Substitution by substitution: a minibinder for ribosomal protein L14e

The target is the archaeal 50S ribosomal protein L14e.

Target sequence: MAAIEPGRVCYKTRGREAGKKVVVLELQNLYATVVGKGGKKEKCNIRHLFPLKEKIDVNVPVEEIIKKL

Starting binder: HSEEEEEIFRLWEKMQEALVDIAEEIGLESLSSEKRREFFRKYHRLTDAFETTNDIERLKRVFREIINEIFEELGADKEIFEEILEQVLESFSQ

A model of the two together, with the target as the first chain:
């Protein structure tokens, strides 16, 4: 089962950015801090994320994380 | 804390898991951006339903509707599609 958790690669599903990949950095209740290819961290409602089976290592600099997206 | 709330949460988990499996089957990441957005619009209808009602039969109906639409519009294998649908809905016919 693909859970929303740190390292989980997800699609954003709402708005103009629907279809863009992000990776979860942190999870706090119903919100996740995520980062996409642009390197900016943002908070996102977890119900607005669709989890993929892919996980990546997030205990590295953001620059390394976004290379894997 | 109610039994109904726990059943709703378990239903959500099963439905999301099924949609992840369906996404793998249809090759969601290989679809055009337009078809991927169509998939997410259907997912949005399901998540909206879970935010607006706790009527389990209505939630099952919405799930069945979006699964049927995915099959017809995005080309899922009918046999695998029917199996996934039955497994999810049967698990909540206890």
């Amino acid at each position: 089962m693909a859970a929303i958790e740190p390292g989980r690669v997800c699609y954003k599903t709402r708005g103009r950015e629907a279809g863009k990949k992000v990776v979860v950095l942190e999870l706090q209740n119903l919100y996740a801090t995520v980062v996409g290819k642009g390197g900016k961290k943002e908070k996102c409602n977890i119900r607005h994320l669709f989890p993929l089976k892919e996980k990546i290592d997030v205990n590295v600099p953001v620059e390394e994380i976004i290379k894997k997206l | 804390h109610s039994e109904e709330e726990e059943e709703i949460f378990r239903l959500w988990e099963k439905m999301q898991e099924a949609l992840v499996d369906i996404a793998e089957e249809i090759g969601l990441e290989s679809l055009s951006s337009e078809k991927r957005r169509e998939f997410f619009r259907k997912y949005h209808r399901l998540t909206d339903a879970f935010e607006t009602t706790n009527d389990i039969e209505r939630l099952k109906r919405v799930f069945r509707e979006i699964i049927n639409e995915i099959f017809e519009e995005l080309g899922a294998d009918k046999e695998i599609f029917e199996e996934i649908l039955e497994q999810v809905l049967e698990s909540f016919s206890q």

Every structure and binding effect described here is a computational prediction, not a measurement.

Q: What are E17L, L19M and F40A in the starting binder predicted to do to target engagement?

A: They probably weaken it, so the start remains the working design. On the binder's second helix, F40 lies across target Y11, T13, G19 and F50, whereas alanine reaches only T13 and A18. The first-helix substitutions keep their partners, target M1 and F50. Losing contact with two aromatic rings is a plausible cost, though the binder's D21 also loses its salt bridge to target K53.

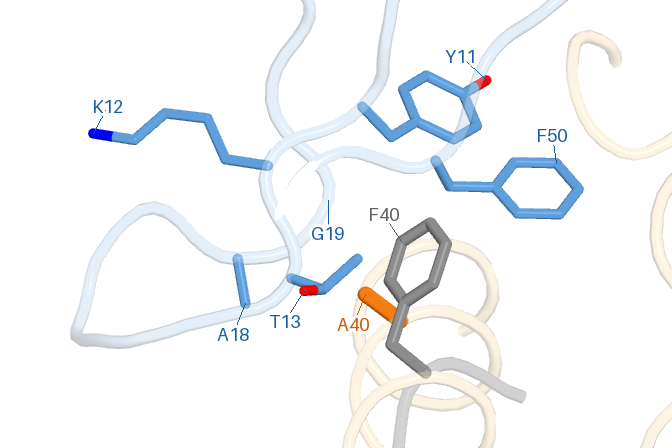
F40A near target Y11, T13, A18 and F50, with the old side chain gray, the new one orange and target residues blue. Each close-up shows one of several predicted models, with close polar atoms joined by dashes; a bond that most other predictions lack is treated as absent in the text.

Q: If a variant with E13M, E24K and F50M were built, would it be expected to beat the working design?

A: Probably not; it would fall short. Methionine at 13 rests more fully against target M1, while the binder's own F50 gives up a faint contact with target R47. Position 24, on the first helix, loses target K53, perhaps because one lysine repels another.

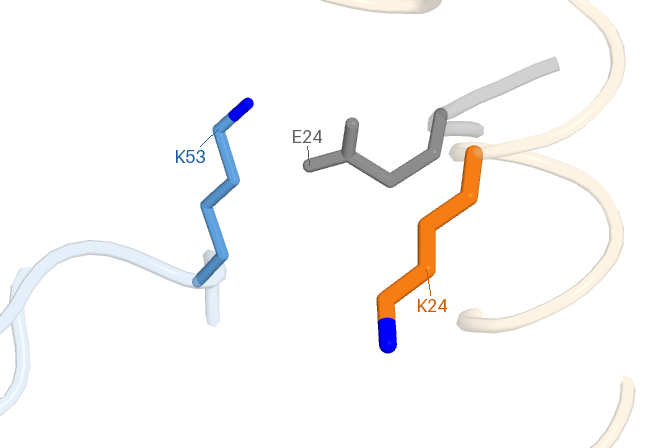
E24K beside target K53.

Q: What happens to modelled affinity with D21L, F40L and H44R?

A: Predicted affinity rises, and this becomes the working design. Leucine at 40 keeps target Y11 and F50 while releasing T13 and G19, so it may be a better fit for the aromatic patch. The other changes look unhelpful: binder L21 cannot form the K53 salt bridge, and R44 trades a hydrogen bond to target R14 for packing against a like charge. The contacts do not clearly explain the gain.

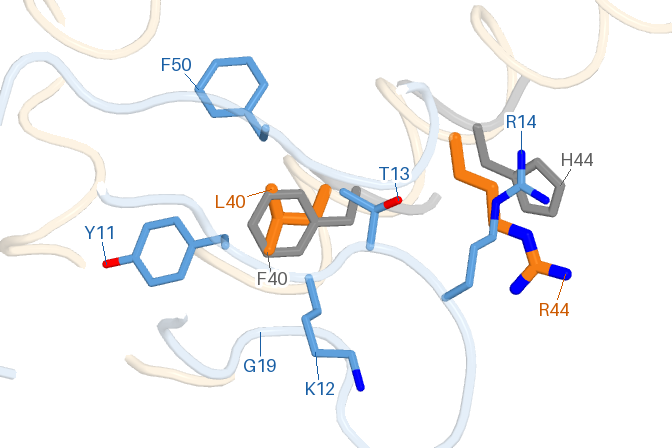
F40L and H44R with target Y11, T13, R14 and F50.

Q: Are D48R, T52R and Q87M predicted to strengthen binding?

A: No, they are probably neutral, and they are not kept. Binder positions 52 and 87 make no lasting contact before or after. At 48, on the second helix, a salt bridge to target R14 becomes a pairing of positive charges, which suggests that this bridge is dispensable.

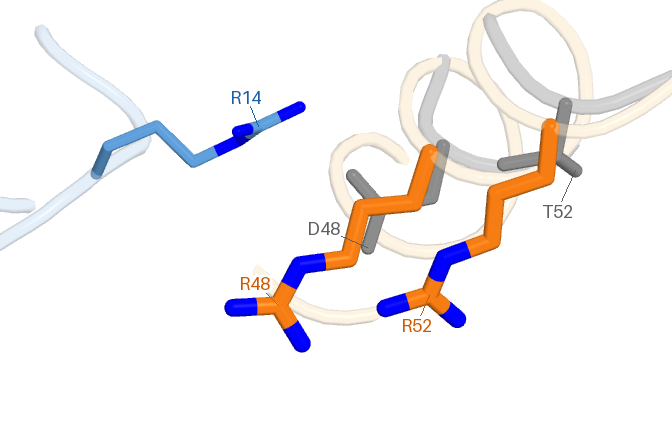
D48R and T52R with target R14.

Q: Suppose V20L, L28R and E29A are introduced. Is binding predicted to drop?

A: Yes, sharply, and the working design stands. The variant has no reliable modelled pose, so its contacts are unknown. Beforehand, binder V20 sits on target F50, and L28, in the loop between the first two helices, covers Y11 and F50. Its neighbour E29 forms a salt bridge with target K21. Disturbing the greasy contacts and the charge pair together may be too much.

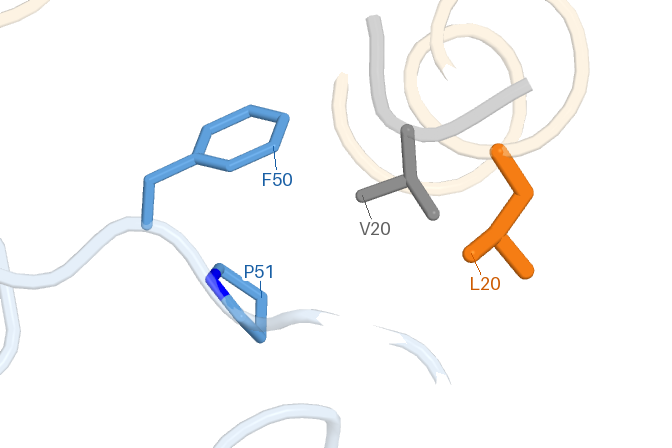
V20L near target F50 and P51, with the variant laid onto the earlier design's pose.

Q: What is the expected effect of L28R and F39M on engagement?

A: Probably much weaker engagement, so neither is kept. Arginine at 28 leaves target Y11 and F50 and only grazes K53 and E54. Methionine at 39 keeps F50 and adds Y11, but the pose shifts, taking binder V20 and A23 off F50. A charged side chain seems poorly suited to covering these rings.

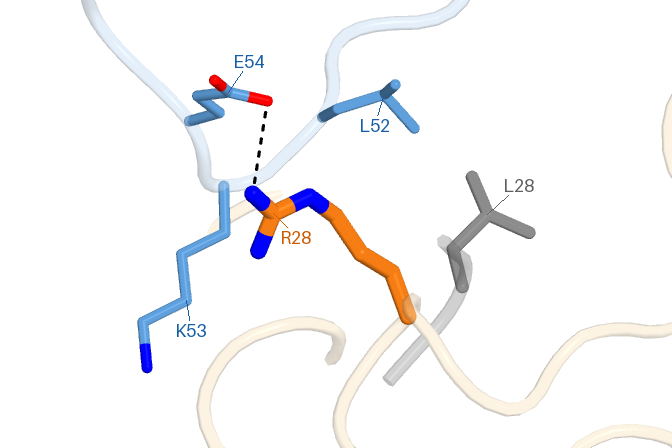
L28R near target L52, K53 and E54, with the old binder laid onto the new pose.

Q: Would a variant with L19D, E29L and R44E be expected to outdo the working design?

A: Probably not; it would fall far short. Glutamate at 44 does gain a salt bridge to target R14. However, leucine at 29 keeps Y11 and L52 while losing the K21 bridge, and aspartate at 19 presses a charge against target F50 and P51. Those costs may outweigh the new pair.

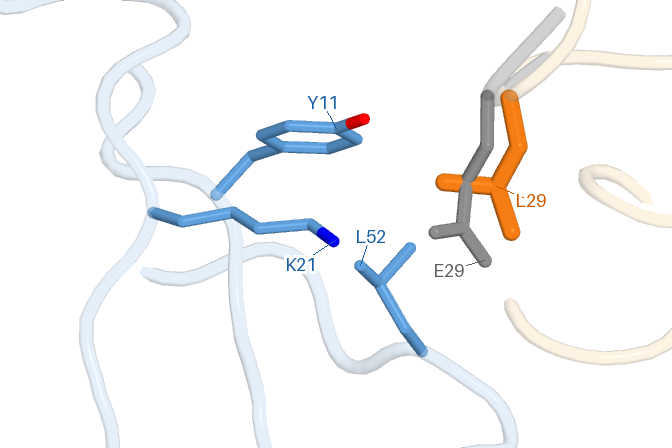
E29L among target Y11, K21 and L52.

Q: How does computed affinity respond to E29I, R37I and E51I?

A: It is predicted to fall steeply, and the variant is dropped. Isoleucine at 29 packs against target Y11 and L52 but cannot pair with K21. On the second helix, position 37 still only brushes the target around A18, and 51 exchanges a hydrogen bond to H48 for packing against R47. Greasy contacts seem a poor replacement for these polar ones.

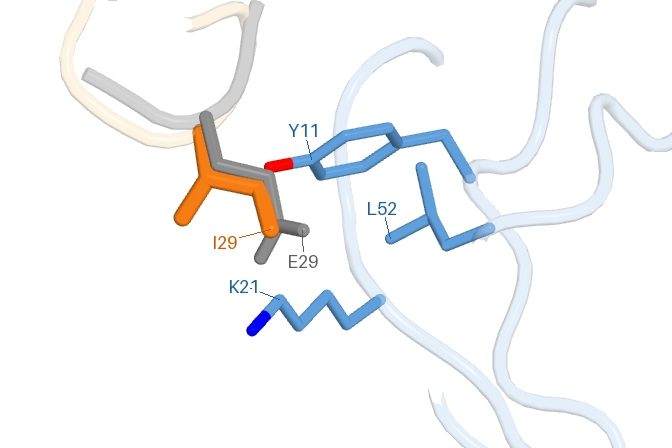
E29I among target Y11, K21 and L52.

Q: Are E29N and E51S expected to tighten binding?

A: No, they probably weaken it, so both glutamates stay. Asparagine at 29 hydrogen-bonds to target Y11 but loses K21 and L52. Serine at 51 hydrogen-bonds to target R47 instead of H48. Both are polar, which hints that the negative charge or reach of glutamate matters in at least one place.

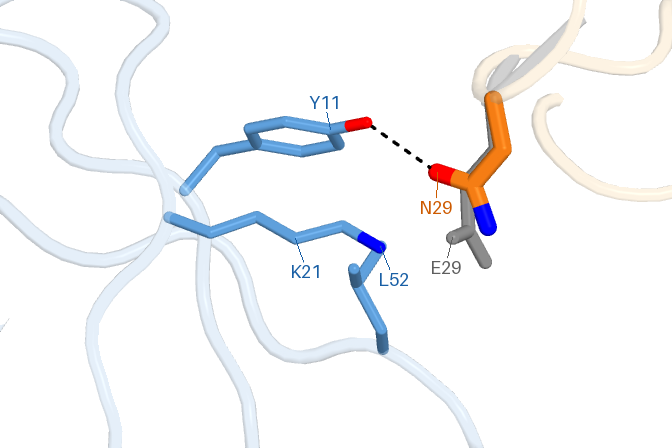
E29N among target Y11, K21 and L52.

Q: Assume A23K, L40M and T47E go in. Is binding expected to fall?

A: Yes, a long way, and they are discarded. No trustworthy pose emerges. In the working design, binder A23 and L40 both touch target F50, and T47 hydrogen-bonds to R14. A long, charged lysine may not fit where alanine sits, but the three effects cannot be separated.

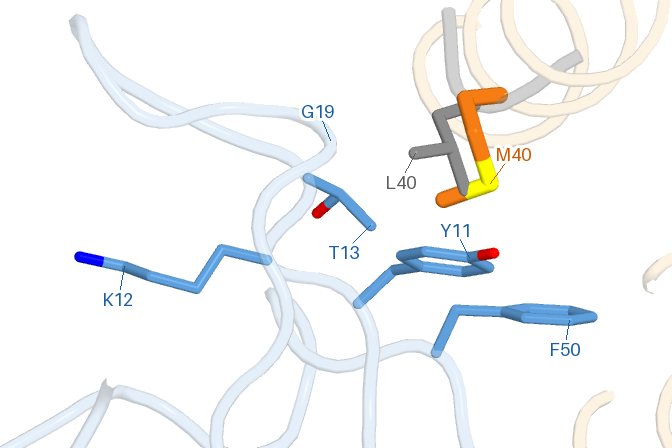
L40M with target Y11, T13, G19 and F50.

Q: What follows for predicted engagement from V20I, L40Y and R44I?

A: Probably much weaker engagement, leaving the working design unchanged. Isoleucine at 20 adds target P51 to its F50 contact, and isoleucine at 44 touches T13 as well as R14. Tyrosine at 40 keeps Y11 but leaves F50 for T13 and G19, while binder E29 slips off L52. The larger side chains at 20 and 40 may upset how the binder seats.

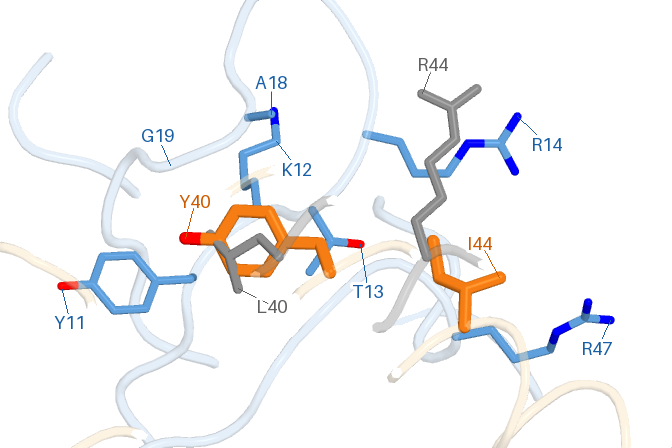
L40Y and R44I with target Y11, T13, R14 and G19.

Q: Is a variant with W12F and L28I predicted to bind better than the working design?

A: Most likely, yes, and it becomes the new working design. On the first helix, phenylalanine at 12 just reaches target R47, where tryptophan had no steady partner. Isoleucine keeps loop position 28 hydrophobic and on target Y11, although it lets go of F50. These small changes do not explain the gain.

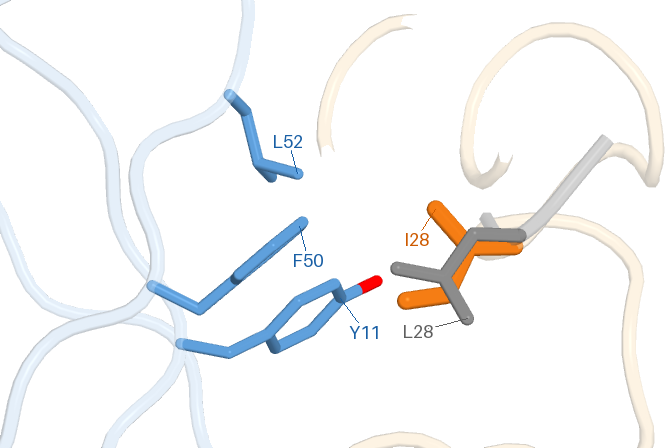
L28I near target Y11, F50 and L52.

Q: What do L19K and R37V do to modelled affinity?

A: They lower predicted affinity and are left behind. Valine at 37 touches target A18, as arginine does. Lysine at 19 leans on target F50, which leucine only skims, and binder V20 loses that ring. Binder E29 and Y43 also lose L52 and T13, so the lysine may be nudging the helices out of place.

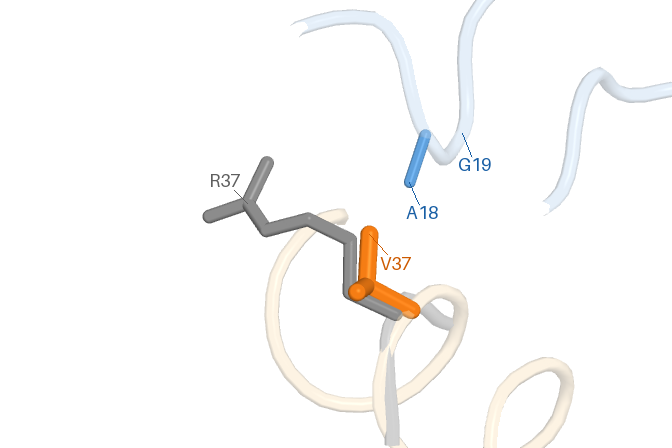
R37V beside target A18 and G19.

Q: Are A18I, R37L and S93A expected to improve binding?

A: Yes, likely, and all three join the working design. Binder positions 18 and 93 stay clear of the target. Leucine at 37 keeps the contact with target A18 and removes a positive charge facing a basic protein, while binder E51 gains a salt bridge to R14. Charge removal is unlikely to be the whole story, since variants with isoleucine or valine at 37 do worse.

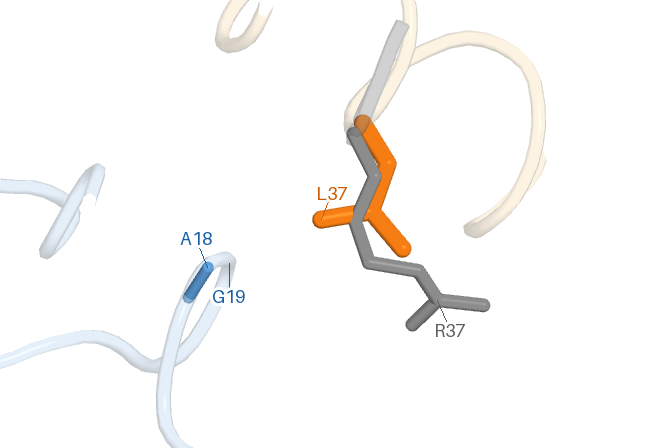
R37L beside target A18 and G19.

Q: With L19Y, E24K and L40F introduced, is binding predicted to decline?

A: Yes, greatly, so none is kept. Tyrosine at 19 packs against target F50, and phenylalanine at 40 regains T13 and G19. But lysine at 24 faces the like charge of target K53, binder E29 loses L52, and E51 loses its R14 bridge. Repulsion or crowding could be responsible.

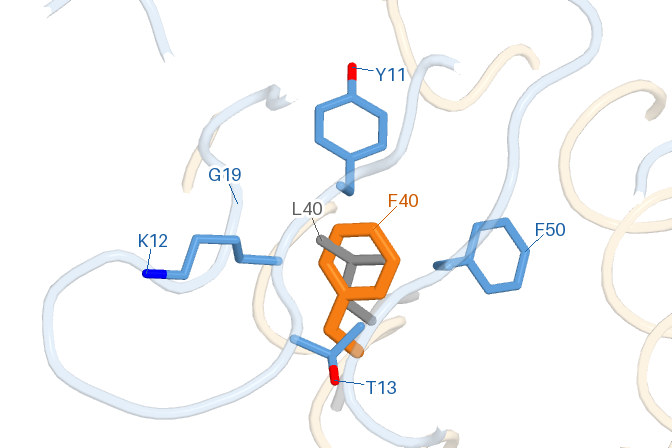
L40F with target Y11, T13, G19 and F50.

Q: What consequence are E29K and L40M predicted to have for engagement?

A: Probably weaker engagement, and the working design holds. Lysine at 29 turns an unfavourable approach to target E54 into a salt bridge, but gives up K21 and L52. Methionine at 40 keeps Y11 and F50 and adds T13. The K21 pairing may be worth more than the E54 one, though methionine could share the blame.

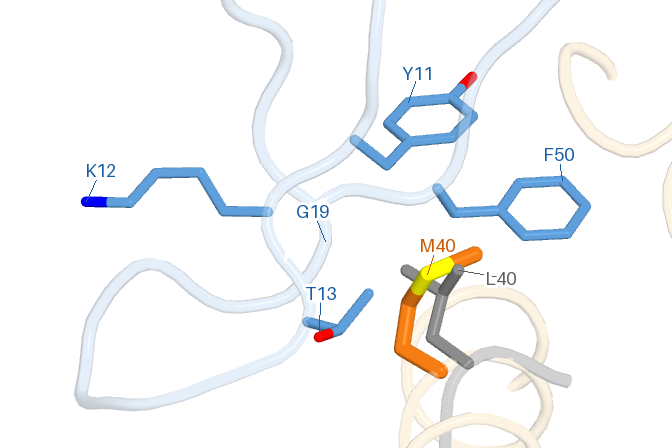
L40M with target Y11, T13, G19 and F50.

Q: Would a variant carrying I22V, A23G and E38R be expected to beat the working design?

A: Probably not; they would be about even, so it is not adopted. Binder positions 22 and 38 have no stable target contact either way. Glycine at 23 removes the methyl group resting on target F50, suggesting that this small contact contributes little.

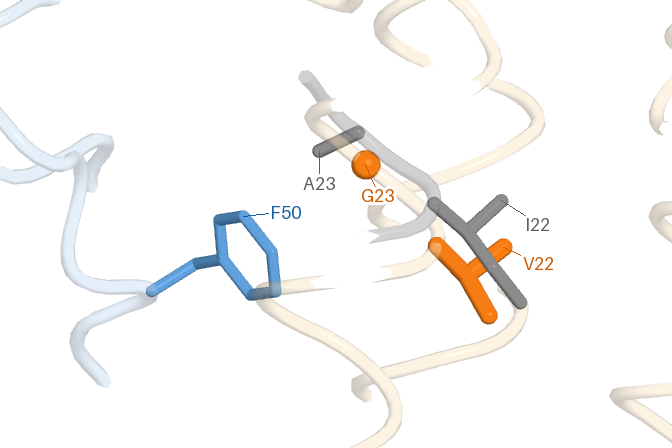
A23G and I22V with target F50.

Q: Where do L21M, F39L and R44M take computed affinity?

A: Down, by prediction, and they are set aside. Binder position 21 remains out of contact. Leucine at 39 no longer reaches target F50, a plausible cost. Methionine at 44 packs against R14 without arginine's like charge, yet binder E51 loses its bridge to that same residue.

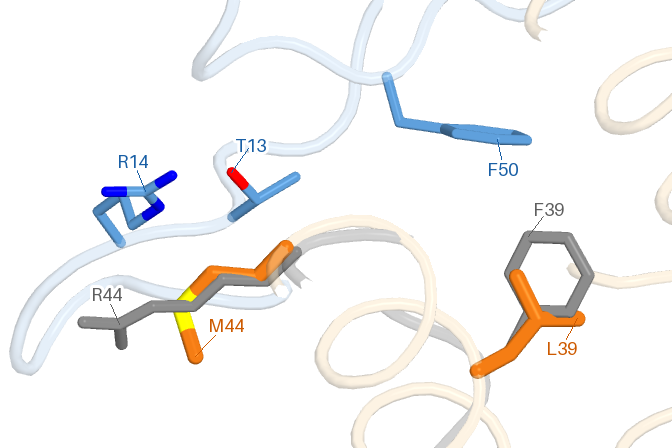
R44M and F39L with target T13, R14 and F50.

Q: Are H1M and E17S predicted to strengthen binding?

A: No, they are probably neutral and are not carried forward. The binder's first residue stays away from the target. Serine at 17 only grazes target M1, where glutamate packs against it, so that contact seems to matter little.

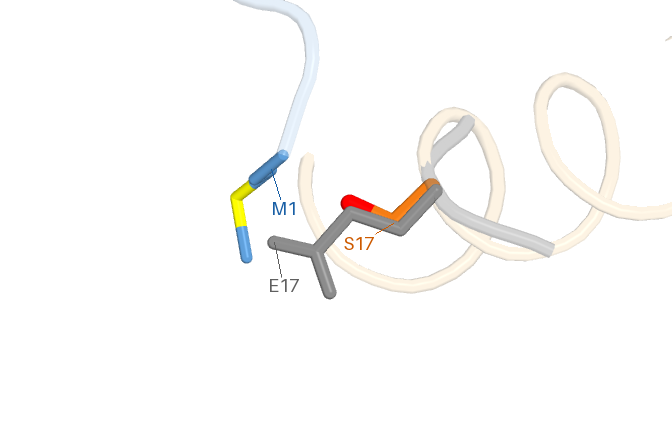
E17S beside target M1.

The best design is the working design reached with A18I, R37L and S93A, which also carries W12F, D21L, L28I, F40L and H44R. It is predicted to bind far better than the start, with a confidently modelled interface.

Final binder: HSEEEEEIFRLFEKMQEILVLIAEEIGIESLSSEKRLEFLRKYRRLTDAFETTNDIERLKRVFREIINEIFEELGADKEIFEEILEQVLESFAQ

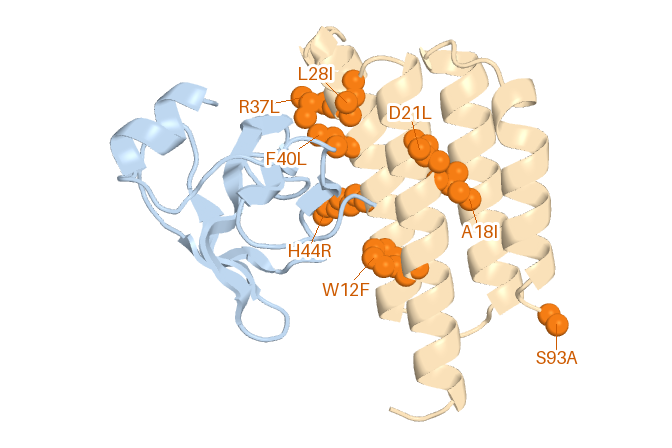
The final complex, with the target pale blue, the binder pale orange and side chains that differ from the start as orange spheres.

What does this target want from a binder? The predictions favor a well-fitted hydrophobic cover for target Y11 and F50: valine at binder position 20, isoleucine at 28, leucine at 40, and aromatic rings at 39 and 43. Leucine at 37 sits against target A18. Around this patch, they favor glutamate at 29 for target K21 and at 24 beside K53. Target R14 is met by binder R44, T47, D48 and E51; the D48 bridge appears dispensable, while every variant replacing R44 or E51 does worse.

The predictions disfavor replacing E29 or L19, enlarging V20, placing a positive charge at 23, 24 or 28, and putting alanine, methionine or an aromatic ring at 40. Because the substitutions come in groups, each preference is an inference, strongest where several variants agree, as at 29 and 40.